The target is an OmpH family outer membrane protein from Sphingomonadales.

Target sequence: MTMLFKTVTAALLLGAAAVPAVAQQLAPPVIVIVDMDRVVNESAAGKQAGTDLQAKAQQLATRRTTLAGQLQTEAQAIGQGQQAKTLVGPALDQRVKAFQDKEAAANAELQRGQEDLGRSRQYVIQQISTAADPIITQVMRERGASIALQKGATLQHTASLEVTNDVIGRLNTSLPKVSITPPAAPAAAAPRN

Starting antibody Fv, numbered sequentially along each chain: VH: EVQLVQSGAEVKKPGSSVKVSCKASGYTFNTYAISWVRQAPGQGLEWMGVIIPLFNKANYAQKFQGRVTITADESTSTAYMELSSLRSEDTAVYYCARINNWLSRAFDYWGQGTLVTVSS VL: NFMLTQPHSVSESPGKTVTISCTRSSGSIGSSPVQWYQQRPGSAPTTVIYENSNRPSGVPDRFSGSIDSSSNSASLTISGLKTEDEADYYCQSYDLEKGNVVFGGGTKLTVL

Predicted complex (target, then binder):
Amino acid sequence: MTMLFKTVTAALLLGAAAVPAVAQQLAPPVIVIVDMDRVVNESAAGKQAGTDLQAKAQQLATRRTTLAGQLQTEAQAIGQGQQAKTLVGPALDQRVKAFQDKEAAANAELQRGQEDLGRSRQYVIQQISTAADPIITQVMRERGASIALQKGATLQHTASLEVTNDVIGRLNTSLPKVSITPPAAPAAAAPRN
Amino acid sequence: EVQLVQSGAEVKKPGSSVKVSCKASGYTFNTYAISWVRQAPGQGLEWMGVIIPLFNKANYAQKFQGRVTITADESTSTAYMELSSLRSEDTAVYYCARINNWLSRAFDYWGQGTLVTVSS
Amino acid sequence: NFMLTQPHSVSESPGKTVTISCTRSSGSIGSSPVQWYQQRPGSAPTTVIYENSNRPSGVPDRFSGSIDSSSNSASLTISGLKTEDEADYYCQSYDLEKGNVVFGGGTKLTVL
Repeated sequence: MTMLFKTVTAALLLGAAAVPAVAQQLAPPVIVIVDMDRVVNESAAGKQAGTDLQAKAQQLATRRTTLAGQLQTEAQAIGQGQQAKTLVGPALDQRVKAFQDKEAAANAELQRGQEDLGRSRQYVIQQISTAADPIITQVMRERGASIALQKGATLQHTASLEVTNDVIGRLNTSLPKVSITPPAAPAAAAPRN
Repeated sequence: EVQLVQSGAEVKKPGSSVKVSCKASGYTFNTYAISWVRQAPGQGLEWMGVIIPLFNKANYAQKFQGRVTITADESTSTAYMELSSLRSEDTAVYYCARINNWLSRAFDYWGQGTLVTVSS
Repeated sequence: NFMLTQPHSVSESPGKTVTISCTRSSGSIGSSPVQWYQQRPGSAPTTVIYENSNRPSGVPDRFSGSIDSSSNSASLTISGLKTEDEADYYCQSYDLEKGNVVFGGGTKLTVL
């Protein structure tokens, strides 16, 4: 469970102006609770993206099986040549080195694929969170809430404070689908003058 | 019908060595790596090292570096794990296990285990 | 040089669902595939999940595996718990750079 670190500090009222202390009294807070994990996972967009991410993960798993099969076939060929004494000395050494290079390249490709899958997951979360922000604000306004807390920031809460289903319902209308493919990052995204 | 059959239980004194065998059958021995994993009584699985017989190459967990030697005899399709300078903490069941493929390092077949008891 | 951390024990009632976590201490959980092994008392381990989410032939589909890059963890989920599922469960991964296999500390599953 990830903790949210941003503490909302009530605004300090420092009177350069002669405002009476009674006029500065804050209204009692009204709190709502949002479970953003449920918003991401149970919304229509979240479910659709989960299916697409699973398909992408399966493609990577299939690629791993293919690369492993290629390595196994080469290992068997090298082993058979050793056993039959048709592959010996420097030729064997070269073949073993080439095998190790192929193994390293396969691992690097698969690592890049897993990193790409991770970027796709983060992109989904970003789209859902961005769409949910104005929805949460609207729900707060309609309910008279002064703060929305992530459910994970609480030890316990009463069920009446939770508005997660309302947020999901509205999100399903405003963002029924999301892309799992991030925009290509330009190589020159680092700024210049 | 891949099988890994290990040598029988051993009782050893502290300071001595033990060599456990793992005879493989049902596949082409030198094309798969064999790992050794131990489990002390009531404890978890602890990886000790691996031999890749094709390359005659072993790699060891740092904890056992200098005390463990893992070898393979392709002519008998047998892997060996030798642990020296035994201590009472080395009392454990020792397993050999076959690595499924080169990229997953998943174990697909396990030996039956060999109990090594180190007692004075 | 990474560790895999599992809860020491979990328990749940028959018919329910349990999830066992496996958290990687450094580097990405996704950089190497994660396996899960079941071990009953007195027996060698057997594989229930390999390559993050695949089941070997003969393993019921109520066993499932996943990884989560945000928590840097893998999970084994067992639905429809049966008393025969009572066992120790280990996650395992591979350190690409060092060539080392890494096991989690193990989780004792009790079915009450």

Every structure we discuss, and every gain, loss or tie, is computed rather than measured.

## Design 1

Were the binder to take on heavy-chain N101D and light-chain G99K, predicted binding would improve. In CDR-H3, the aspartate only grazes target A68, where the asparagine rests, and light-chain 99 has no steady partner before or after. Elsewhere, heavy-chain N30 meets target G79, while light-chain E51 leaves target R64. These contacts don't explain the gain, but both replacements go forward in our baseline, the best design so far.

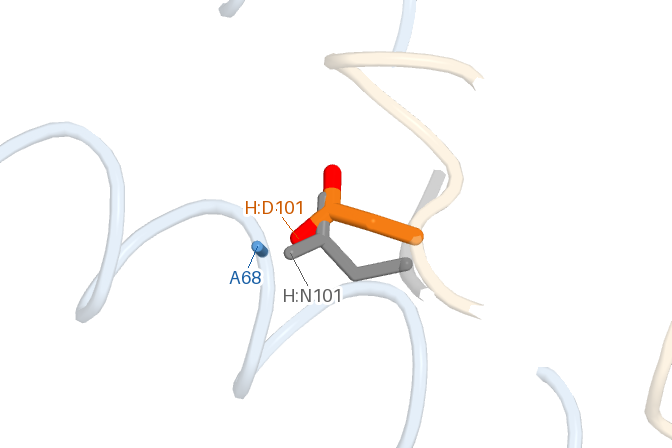
Heavy-chain N101D beside target A68, with the old side chain gray, the new one orange and the target blue. Each close-up shows one of several predicted models, with close polar atoms joined by dashes; some don't hold up in repeat predictions, and the text doesn't count them.

## Design 2

It seems that the variant with heavy-chain A58K and light-chain N100I binds about as strongly as the baseline in the prediction. Neither position engages the target with either side chain, which probably explains the tie. We keep neither.

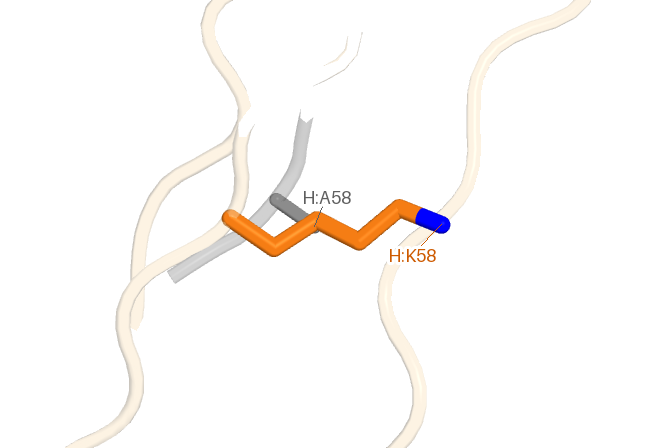
Heavy-chain A58K, with no target residue near enough to draw.

## Design 3

Introducing heavy-chain L54R and light-chain G30T is expected to lower binding sharply. Heavy-chain L54 lies against target A75 and I78, a greasy spot that plausibly resists a charged arginine, while light-chain G30 only brushes target Q114. The new complex cannot be placed reliably, so we have no contacts to check. The baseline stands.

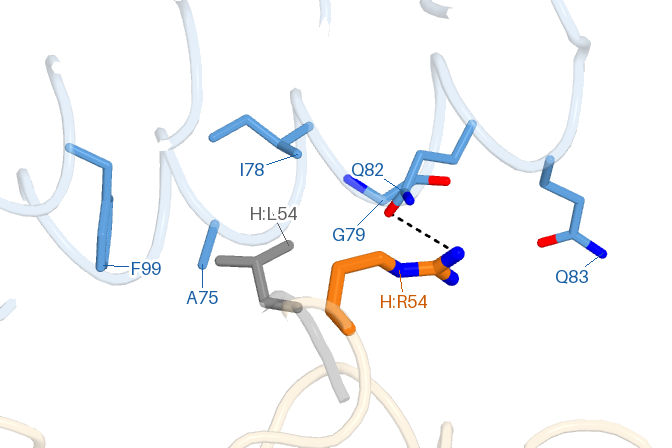
Heavy-chain L54R near target A75, I78 and F99.

## Design 4

Our note on heavy-chain T31G/Y32L with light-chain P33L reads: probably a worse binder, as modelled. In the baseline, heavy-chain T31 makes a backbone hydrogen bond with target Q72 and touches Q76, and its neighbor Y32 leans on that same Q72. Glycine and leucine merely skim it. Light-chain L33 keeps target R64 and adds Q114, apparently too little compensation, so we move on without them.

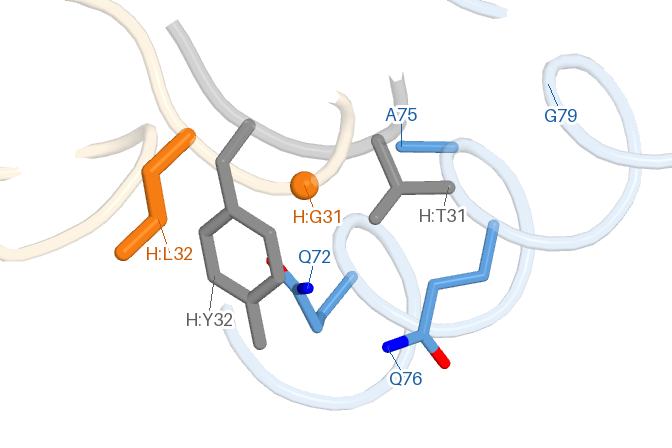
Heavy-chain T31G/Y32L near target Q72, A75 and Q76.

## Design 5

As long as heavy-chain N30L/F55N is included, the binder is predicted to fall far below the baseline. Heavy-chain F55 covers target V96, F99 and Q100, a largely hydrophobic patch that the small, polar asparagine hardly reaches. Leucine at 30 touches target G79 and Q82 but gives up a hydrogen bond to the G79 backbone. Either loss could matter, and we drop both replacements.

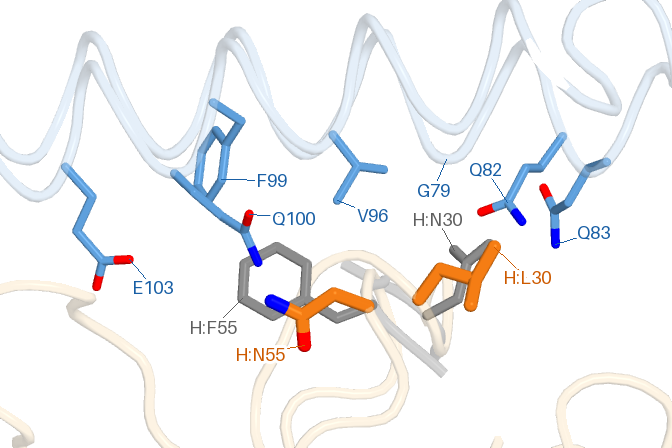
Heavy-chain N30L/F55N with target G79, Q82, V96, F99 and Q100.

## Design 6

Were we to make heavy-chain Y32A/W102L and light-chain P33D, the result would be a large loss of computed binding. Consider what goes: heavy-chain W102 spans target L71, Q72, A75 and F99 and hydrogen bonds to Q72, which heavy-chain Y32 also touches. Light-chain P33 sits against target R64. No dependable arrangement emerges, so blaming the missing aromatic rings is only an inference. We stay with the baseline.

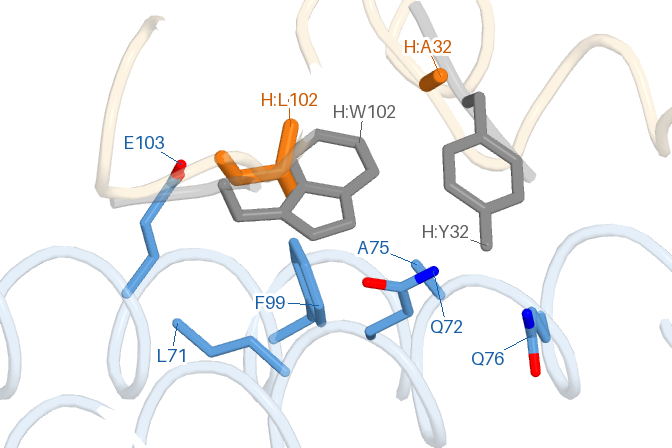
Heavy-chain Y32A/W102L with target L71, Q72, A75 and F99.

## Design 7

The variant with heavy-chain W102F and light-chain G30T seems to roughly match the baseline in predicted binding. Phenylalanine retains target L71, A75 and F99 but cannot hydrogen bond to Q72, suggesting that the ring matters more than that bond. Light-chain T30, like the glycine, only brushes target Q114. Neither goes forward.

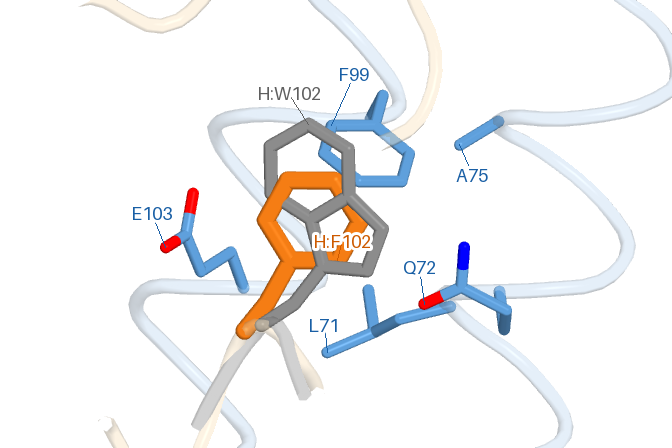
Heavy-chain W102F among target L71, Q72, A75 and F99.

## Design 8

Introducing heavy-chain T28L/T31S is predicted to raise binding. Where threonine 28 scarcely reaches target Q83, the longer leucine lies along the helix over Q76, G79, Q80 and Q83. Serine 31 keeps the backbone hydrogen bond with target Q72, meets A75 and adds a hydrogen bond to Q76. Heavy-chain N30 slips off target G79, but broader coverage by CDR-H1 probably outweighs that. The pair joins the baseline.

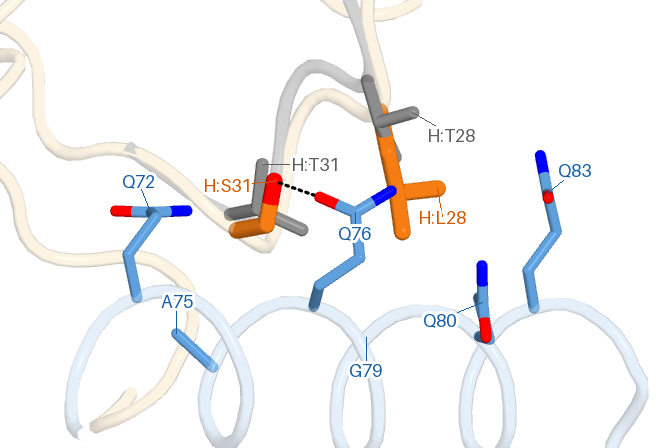
Heavy-chain T28L/T31S along target Q72, Q76, G79, Q80 and Q83.

## Design 9

For heavy-chain L103I with light-chain G30F/S31A, the computed verdict is probably a weaker binder. Heavy-chain L103 fits among target L67, A68, L71 and A106. Isoleucine, branching nearer the backbone, trades A106 for R64 and L110. Light-chain F30 and A31 reach target A57 and Q114 respectively, while light-chain L96 loses target N107. New contacts need not mean a better fit, and we leave these behind.

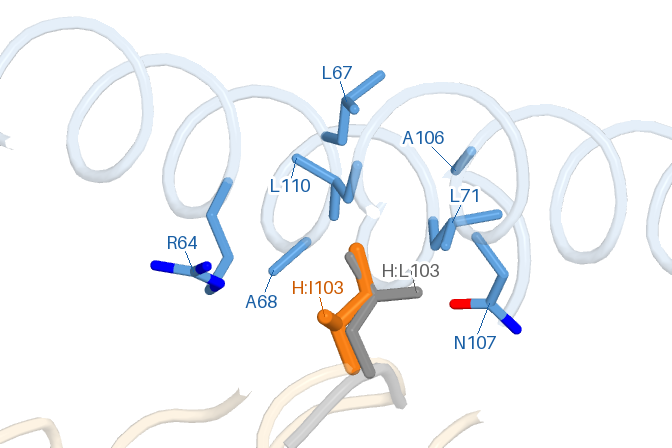
Heavy-chain L103I among target R64, L67, L71, A106 and L110.

## Design 10

As long as it carries heavy-chain L54S/D101Y, the binder is expected to trail the baseline badly. Serine makes a backbone hydrogen bond with target Q82 but abandons the leucine's nonpolar partners, A75, I78 and F99. Tyrosine 101 settles against target A68. Lost hydrophobic contact is a likely cause, though the tyrosine may contribute. We keep neither.

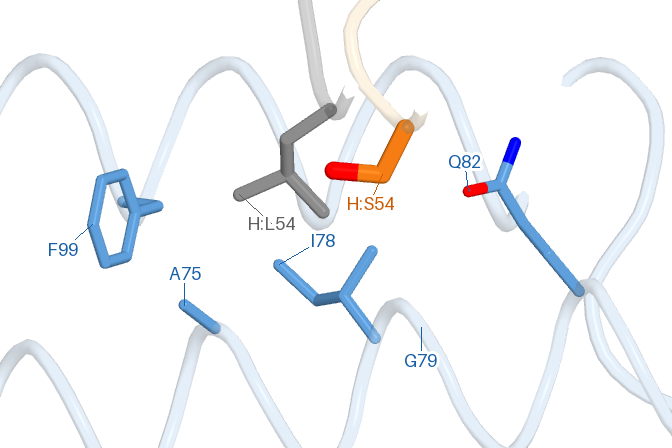
Heavy-chain L54S with target A75, I78, Q82 and F99.

## Design 11

Were the binder to adopt heavy-chain D101F/L103S, modelled binding would fall steeply. Of the leucine's partners, serine retains only target A68, and the phenylalanine just grazes target E103. Heavy-chain W102 gains contact with that glutamate but loses its hydrogen bond to target Q72, and light-chain L96 leaves target N107. Vacating a hydrophobic site may unsettle its surroundings. The baseline holds.

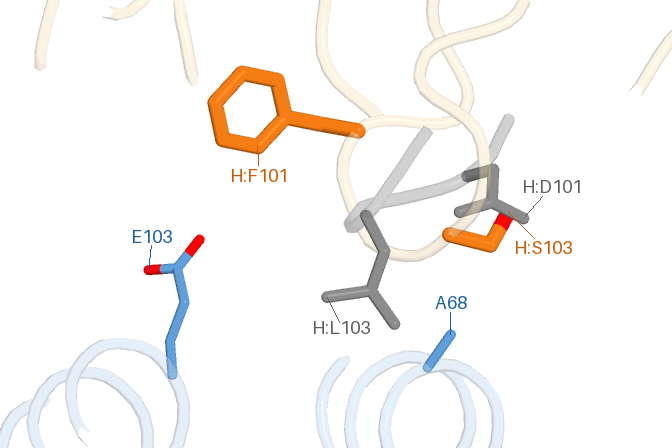
Heavy-chain D101F/L103S near target A68 and E103, with the old binder laid onto the new pose.

## Design 12

It seems from the prediction that heavy-chain L54F/L103Y binds far less strongly than the baseline. Both leucines occupy hydrophobic sites, around target I78 and L67 respectively, and rigid rings may be too bulky for one or both. With no trustworthy placement of the binder, we can't tell which. The leucines stay.

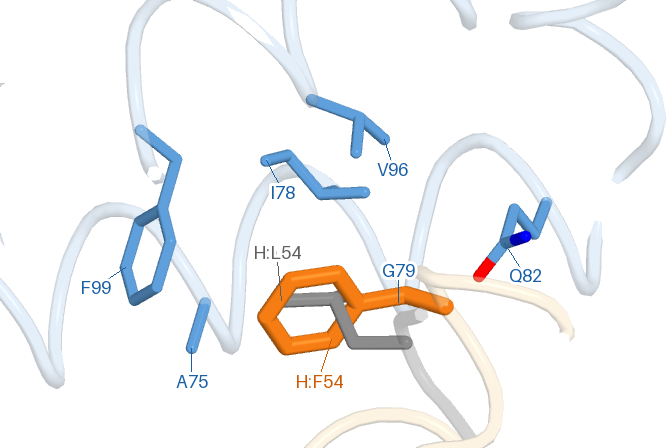
Heavy-chain L54F near target A75, I78, V96 and F99.

## Design 13

Introducing light-chain S31N/P33N lowers predicted binding. Locally, little explains it: residue 31 still skims target R64 and Q114, and residue 33 still rests on R64. Farther away, heavy-chain N30 and S31 lose their hydrogen bonds to target Q82 and Q76. Perhaps proline's rigidity helps seat the whole antibody. We discard the pair.

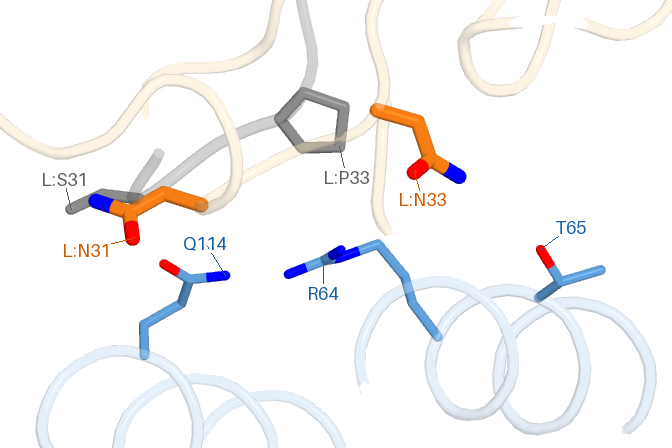
Light-chain S31N/P33N beside target R64, T65 and Q114.

## Design 14

We mark heavy-chain L28T/F55L/L103S as probably a worse binder, by computation. Threonine 28 hydrogen bonds to target Q83 but loses Q76, and leucine 55 misses target V96. Serine 103 leaves its hydrophobic site for target R64. Gains elsewhere, including a hydrogen bond from heavy-chain Y32 to target Q76, apparently cannot repay the lost nonpolar surface. The baseline is unchanged.

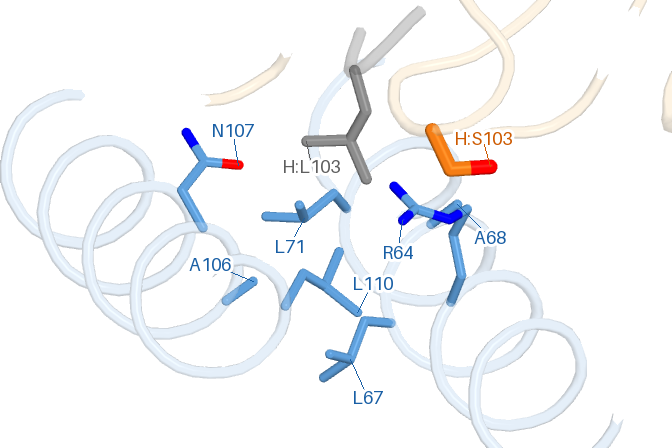
Heavy-chain L103S with target R64, L67, A68, L71 and A106.

## Design 15

With heavy-chain L54I/W102F included, the binder is expected to track the baseline closely. Isoleucine preserves contact with target A75, I78 and F99 and adds a backbone hydrogen bond with Q82. Phenylalanine holds target A75 and F99 while releasing L71 and Q72, and heavy-chain E74 picks up target Q83. These conservative replacements look tolerable, but we don't carry them forward.

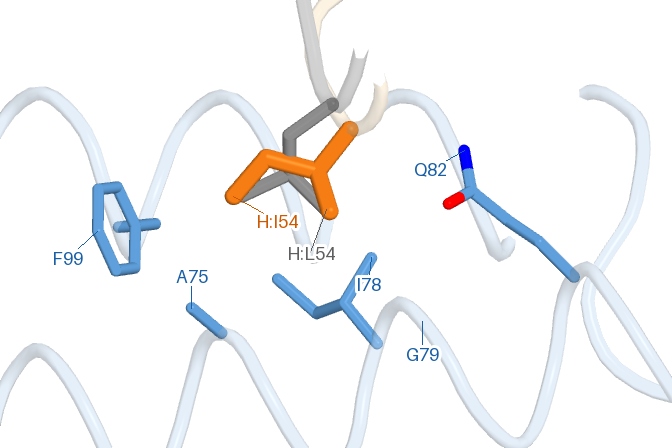
Heavy-chain L54I with target A75, I78, Q82 and F99.

## Design 16

Were the binder to take on heavy-chain F55L/W102L/L103S, we would predict a loss of binding. Leucine 55 loses target V96, leucine 102 keeps only target F99, and serine 103 turns to target R64. The antibody shifts, making new light-chain contacts but breaking the salt bridge from heavy-chain R105 to target E103. The original hydrophobic side chains probably anchor it together, and we retain them.

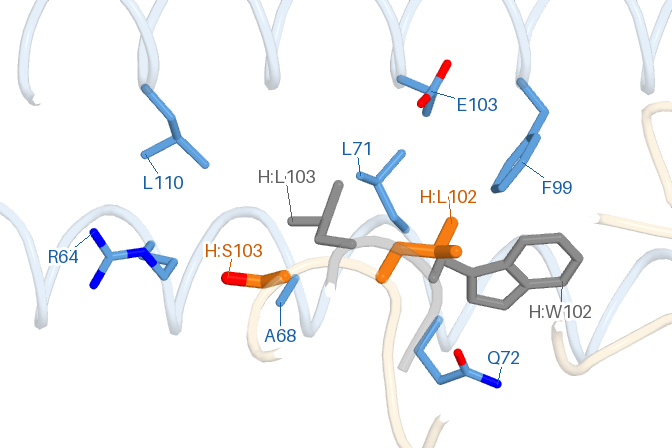
Heavy-chain W102L/L103S with target R64, L71, Q72 and F99.

## Design 17

It seems that heavy-chain S31A/N100G with light-chain G30E binds more strongly than the baseline, as modelled. Alanine 31 gives up the hydrogen bond to target Q76 but still touches it, and keeps the backbone bond with Q72. Heavy-chain 100 remains at the fringe of target Q72. Light-chain E30 gains a backbone hydrogen bond with target Q114 and a salt bridge to R121. That charge pairing is a plausible explanation, though nothing isolates it. We keep all three.

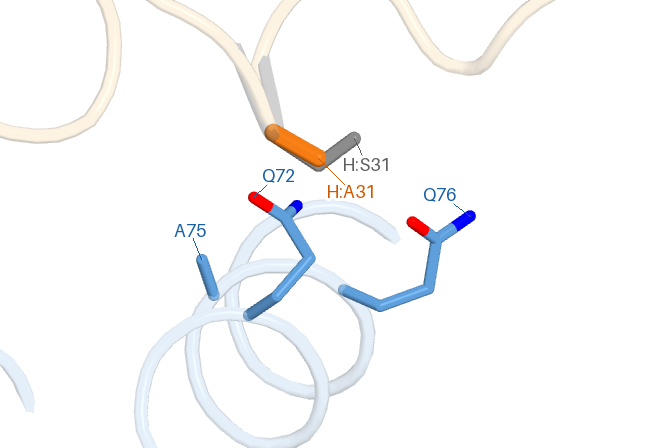
Heavy-chain S31A beside target Q72, A75 and Q76.

## What this target wants

Design 17 is our overall best, predicted to bind far better than the start. It carries heavy-chain T28L/T31A/N100G/N101D and light-chain G30E/G99K.

Its sequence: VH: EVQLVQSGAEVKKPGSSVKVSCKASGYLFNAYAISWVRQAPGQGLEWMGVIIPLFNKANYAQKFQGRVTITADESTSTAYMELSSLRSEDTAVYYCARIGDWLSRAFDYWGQGTLVTVSS VL: NFMLTQPHSVSESPGKTVTISCTRSSGSIESSPVQWYQQRPGSAPTTVIYENSNRPSGVPDRFSGSIDSSSNSASLTISGLKTEDEADYYCQSYDLEKKNVVFGGGTKLTVL

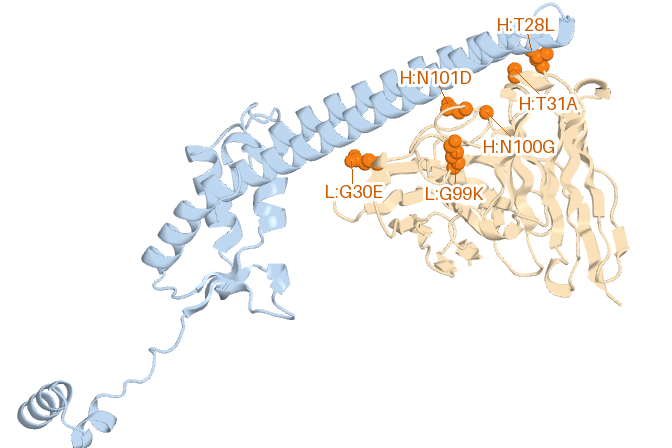
The whole final complex, with the target pale blue, the binder pale orange and side chains that differ from the start as orange spheres.

So what do the predictions favor, remembering that our replacements always come in groups? At the center, they favor a hydrophobic heavy-chain core against the target's helices. Position 54 suits leucine or isoleucine against target A75, I78 and F99, and 55 suits phenylalanine over target V96 and F99. Position 102 takes tryptophan or phenylalanine, and 103 does best as leucine among target L67, A68, L71 and A106.

Around that core, they favor heavy-chain L28 along the helix and a small residue at heavy-chain 31, serine or alanine, that preserves the backbone bond with target Q72. The best design also keeps heavy-chain N30 and Y32 and light-chain P33, and it pairs charges: heavy-chain R105 with target E103, and light-chain E30 with target R121.

The predictions disfavor designs that put polar or charged residues at heavy-chain 54, 55 or 103, add rings at 54, 101 or 103, or remove the ring at 32, 55 or 102. They favor keeping the core nonpolar and close to its original shape, and adding contacts at its edges.